The target is NusB, a transcription antitermination protein from Burkholderiales. The site is a mostly helical patch with short stretches of loop, and the binder is a nanobody. All structures and outcomes here are computed, so they predict binding and do not measure it.

Target sequence: MSQKSARRRAREYALQGLYQWLLSQEESGVVNAHIRSTVGFEKADSGHFDLLLSGAINQAETLRELFGPFIDRPVTELSPVEHAILLFATYELVNCAEIPYKVVINEAVEVAKQFGGTDGFKYVNGVLDQVAAQVRPLEFRK

Starting nanobody: DVQLVESGGGLVQPGGSLRLSCAASESLSNLPIMAWYRQGPGEQRELVAVIVIEGTIQYADSVKGRFTISRDNAKNMVYLLMSNLRPEDTAVYYCNRNSRSPWGQGTQVTVSS

Numbering is sequential along each chain, with no antibody scheme applied. The starting design, which the model cannot place reliably on the target, is the first running best.

Q: What does N98Y in the binder's CDR3 do?

A: Computed binding goes down. Neither the small amide nor the bulky aromatic ring gives a dependable pose, so contacts cannot explain the drop. N98 stays.

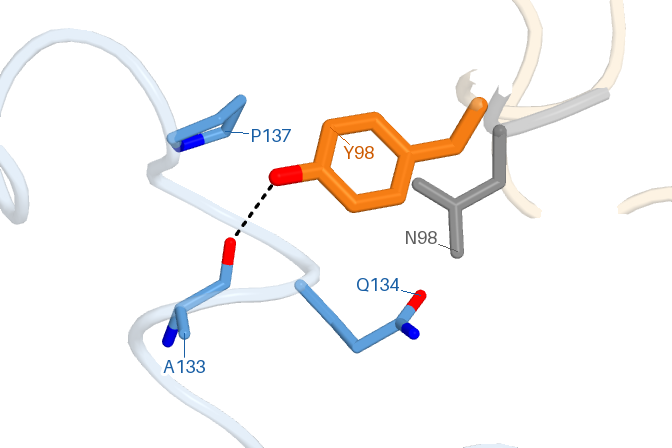
N98Y near target A133, Q134 and P137, with the old side chain gray, the new one orange and target residues blue, as in all close-ups. Throughout, dashed lines are the polar contacts of just the one model drawn; the text follows the consensus of the predictions, so the two can differ.

Q: How does I53L in CDR2 fare?

A: Computed binding is about the same. Leucine rests against target T62, whereas the isoleucine design has no reliable placement to compare. The side chains are similar in size and hydrophobicity, which may be why little changes. I53 is kept.

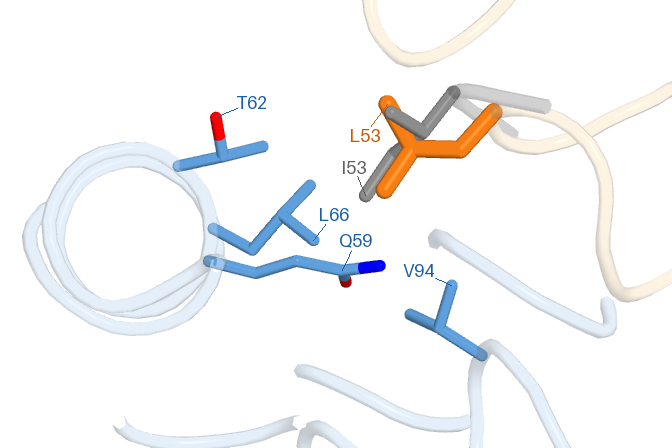
I53L with target Q59, T62, L66 and V94.

Q: What follows from Q58P, also in CDR2?

A: Computed binding falls, and Q58 remains. Proline restricts the backbone and removes a polar side chain, but with both poses uncertain, no particular contact can be blamed.

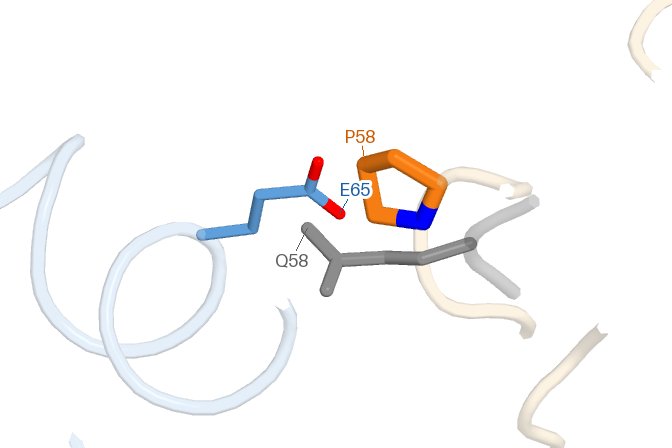
Q58P near target E65, with the old binder laid onto the new pose.

Q: And Q58E at the same position?

A: Computed binding goes up, making this variant the running best. A credible pose now appears, in which binder E58 lies against target R136 and L138 and hydrogen-bonds to the backbone of L138 and E139. A carboxylate is a good acceptor for backbone NH groups, which plausibly outweighs repulsion from the nearby negative charge of E139.

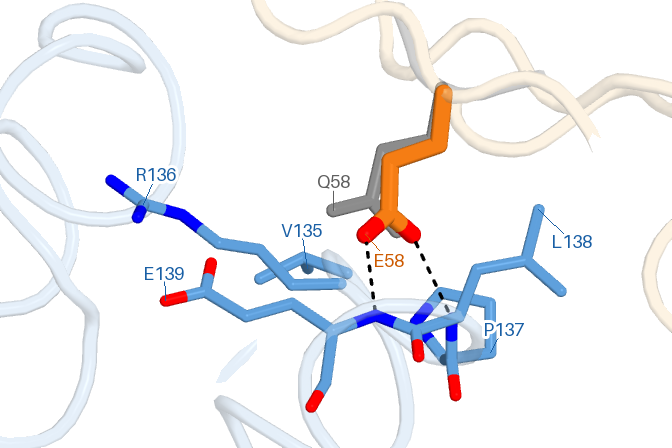
Q58E with target V135, R136, P137, L138 and E139.

Q: With E58 in place, what does N98L in CDR3 do?

A: It lowers computed binding. In the running best, binder N98 hydrogen-bonds to target Q134. Leucine has no polar group to continue that bond, a likely reason for the loss, and the pose becomes uncertain. The substitution is dropped.

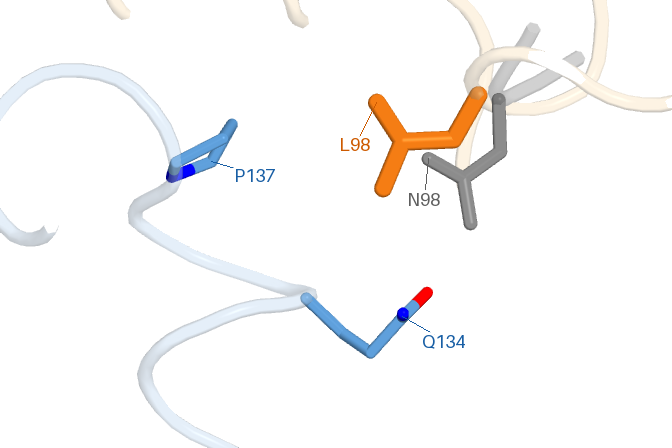
N98L with target Q134 and P137.

Q: What is the effect of P32L in CDR1?

A: Computed binding goes down, so P32 stays. Proline sits against target L66, while the leucine variant has no trustworthy placement. Both residues could suit a hydrophobic neighbor, and the contacts leave the result unexplained.

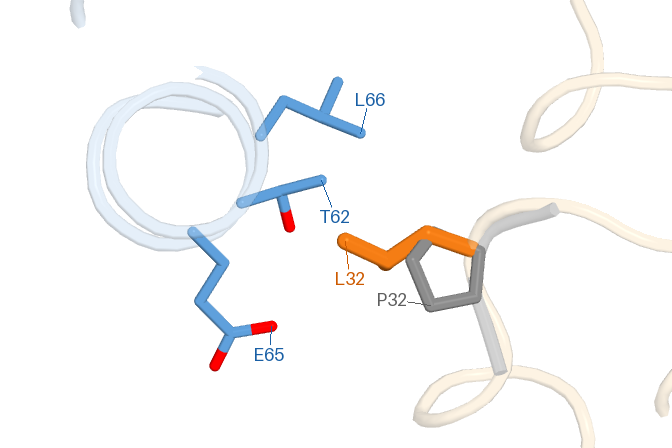
P32L with target T62, E65 and L66.

Q: How does I33W, next along CDR1, turn out?

A: Computed binding drops sharply. Binder I33 fits against target L66 and Q134, and with tryptophan the model no longer settles on a pose. The large, rigid ring is probably too much for that space. I33 is retained.

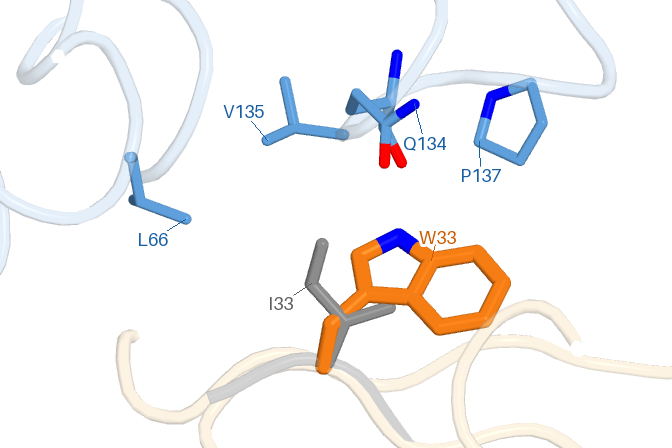
I33W with target L66, Q134, V135 and P137, the variant laid onto the earlier design's pose.

Q: What happens with N98V in CDR3?

A: Computed binding declines and N98 stays. Valine cannot replace the side-chain hydrogen bond to target Q134, and the placement turns unreliable. Since valine is close to asparagine in size, the missing amide seems a better explanation than bulk.

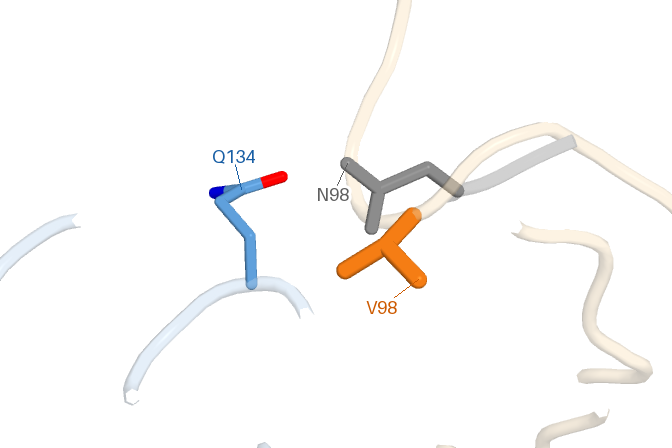
N98V with target Q134.

Q: What does E58D in CDR2 do?

A: Computed binding goes far down, and E58 is kept. Glutamate touches target R136 and L138 and reaches the backbone of L138 and E139, but aspartate yields no dependable pose. It has the same charge and is one methylene shorter, so reach appears to matter as well as charge.

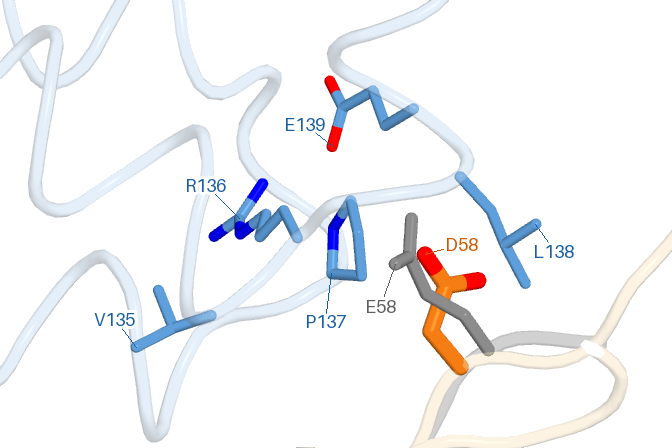
E58D with target V135, R136, P137, L138 and E139.

Q: How does V52L in CDR2 compare?

A: There is a large fall in computed binding. Binder V52 nestles against target V94 and V135, whereas the leucine variant cannot be placed with confidence. Leucine is also hydrophobic but is longer and branches farther out, which suggests a snug spot where shape counts. V52 remains.

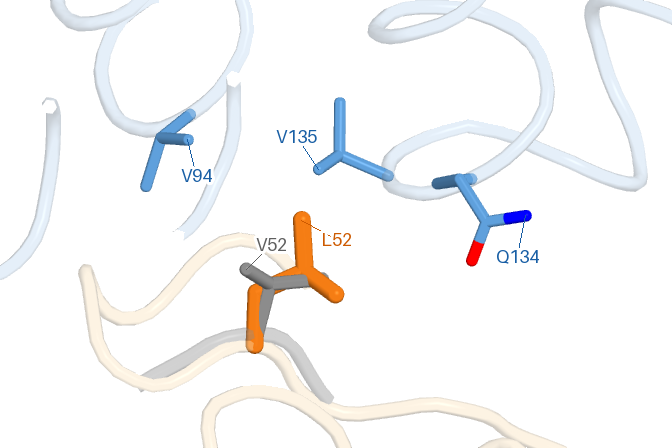
V52L with target V94, Q134 and V135, the variant laid onto the earlier design's pose.

Q: What comes of T56V in CDR2?

A: Computed binding rises, and T56V joins Q58E in the running best. Threonine touches target V94 and hydrogen-bonds to the backbone of L93 and V94. Valine gives up the hydroxyl's bonding, keeps the backbone-to-backbone bond with V94, and lies against V94, N95 and A97. With a similar shape and a methyl in place of the hydroxyl, it seems to gain more from broader packing than it loses in polar contact.

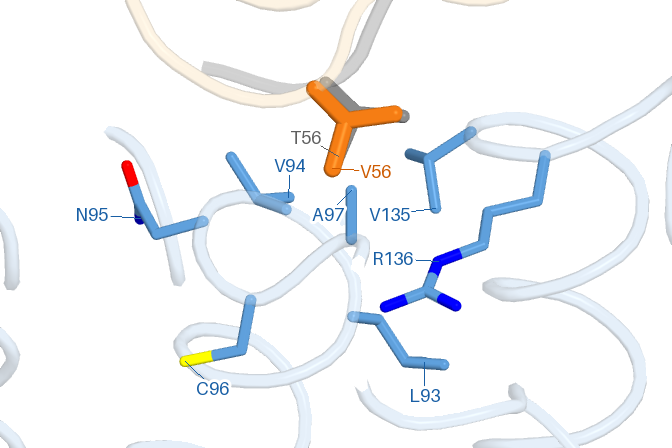
T56V with target L93, V94, N95, C96, A97, V135 and R136.

Q: What does E54G, in the same loop, do?

A: Computed binding goes up, and E54G is carried forward. Binder E54 has no lasting contact with the target, and glycine only grazes V94 and N95. The binder's I53 also loses its contacts with target T62 and V94, so the contacts do not account for the gain. Glycine may let the loop turn more easily, or shedding an unpaired charge may help.

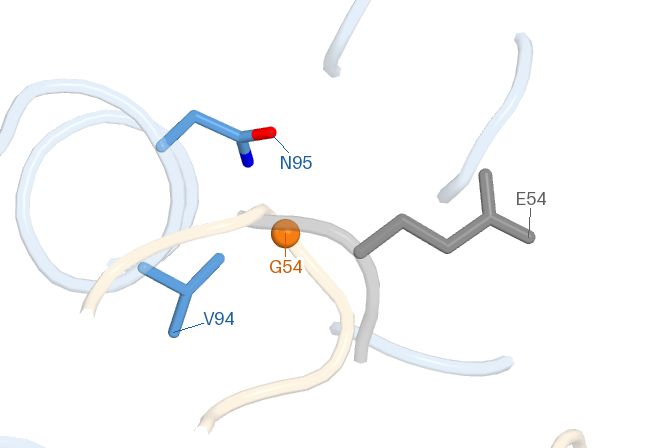
E54G with target V94 and N95.

Q: How does N98L fare now that V56 and G54 are present?

A: Computed binding again goes down. This time the pose holds and leucine leans on target Q134, but asparagine's hydrogen bond to that residue is gone. Nonpolar contact appears to be a poor replacement for the bond, and N98 stays.

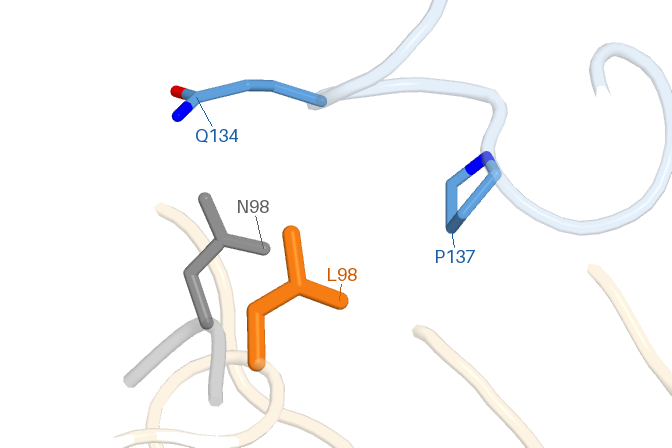
N98L with target Q134 and P137.

Q: What about S99N, its neighbor in CDR3?

A: Computed binding is essentially unchanged. Neither serine nor asparagine engages the target consistently, so exchanging these small polar side chains probably has little to act on. The running best keeps S99.

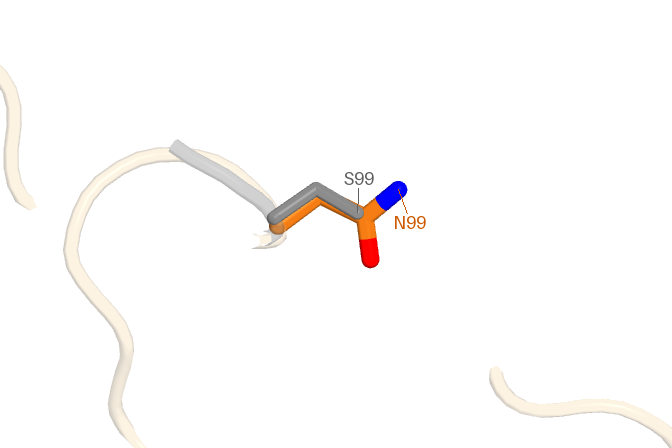
S99N, with no target residue close enough to be drawn.

Q: What is the result of G55V in CDR2?

A: Computed binding falls steeply. Binder G55 makes a backbone-to-backbone hydrogen bond with target V94. Valine touches N95 instead, and the neighboring binder V56 loses its own backbone bond to V94 too. A branched side chain likely prevents the close approach or backbone angles that glycine allows. G55 is retained.

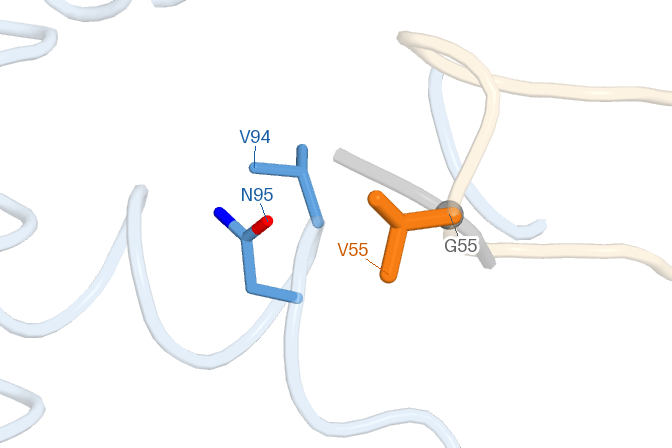
G55V with target V94 and N95.

Q: What does P32L in CDR1 do on the current running best?

A: Computed binding goes up, and the substitution is kept. Proline touches target L66, while leucine extends across both E65 and L66, which may explain the gain. The same substitution lowered computed binding before T56V and E54G were added. Those CDR2 changes may position the binder so that leucine fits, though neither can be singled out.

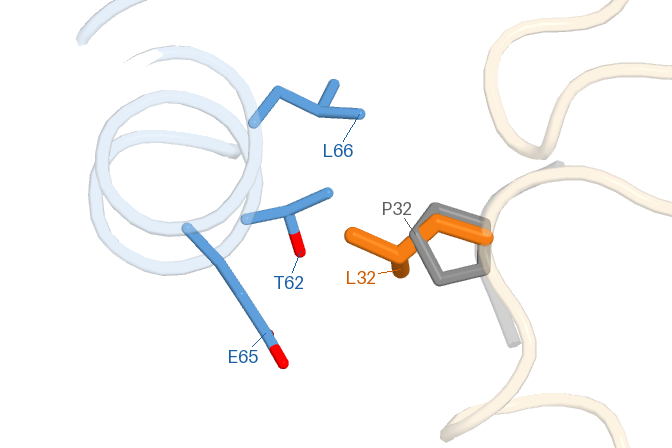
P32L with target T62, E65 and L66.

The best design overall carries P32L, E54G, T56V and Q58E. Its computed binding is far above that of the start, and its predicted interface is of moderate confidence.

Final nanobody: DVQLVESGGGLVQPGGSLRLSCAASESLSNLLIMAWYRQGPGEQRELVAVIVIGGVIEYADSVKGRFTISRDNAKNMVYLLMSNLRPEDTAVYYCNRNSRSPWGQGTQVTVSS

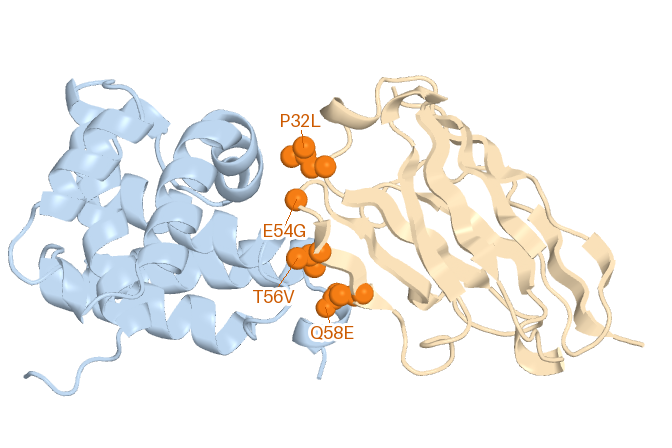
The whole final complex, with the target pale blue, the binder pale orange and side chains that differ from the start as orange spheres.

For this target, the predictions favor an interface carried largely by CDR2. Binder G55 and V56 pair their backbone with target V94, while the compact hydrophobic V52 meets V94 and V135 and the V56 side chain covers V94, N95 and A97. Position 58 favors glutamate, whose length and carboxylate suit the backbone of target L138 and E139. Glycine is preferred to glutamate at 54, for reasons that remain unclear.

Around that core, the predictions favor isoleucine at binder position 33, finally against target Q134 and V135, and asparagine at 98 to hydrogen-bond with Q134. Leucine at 32, against target E65 and L66, is favored only with the later CDR2 changes present. Other modelled contacts go untested: binder L47 meets target P137 and L138, binder V50 meets P137, and binder D61 forms a salt bridge with target K142, a residue that also lies near the similarly positive binder K64.

The substitutions to avoid, on these predictions, are added bulk at binder positions 33, 52 and 55, aspartate or proline at 58, and hydrophobic or aromatic replacements at 98. The conservative swaps tried at 53 and 99 make little computed difference.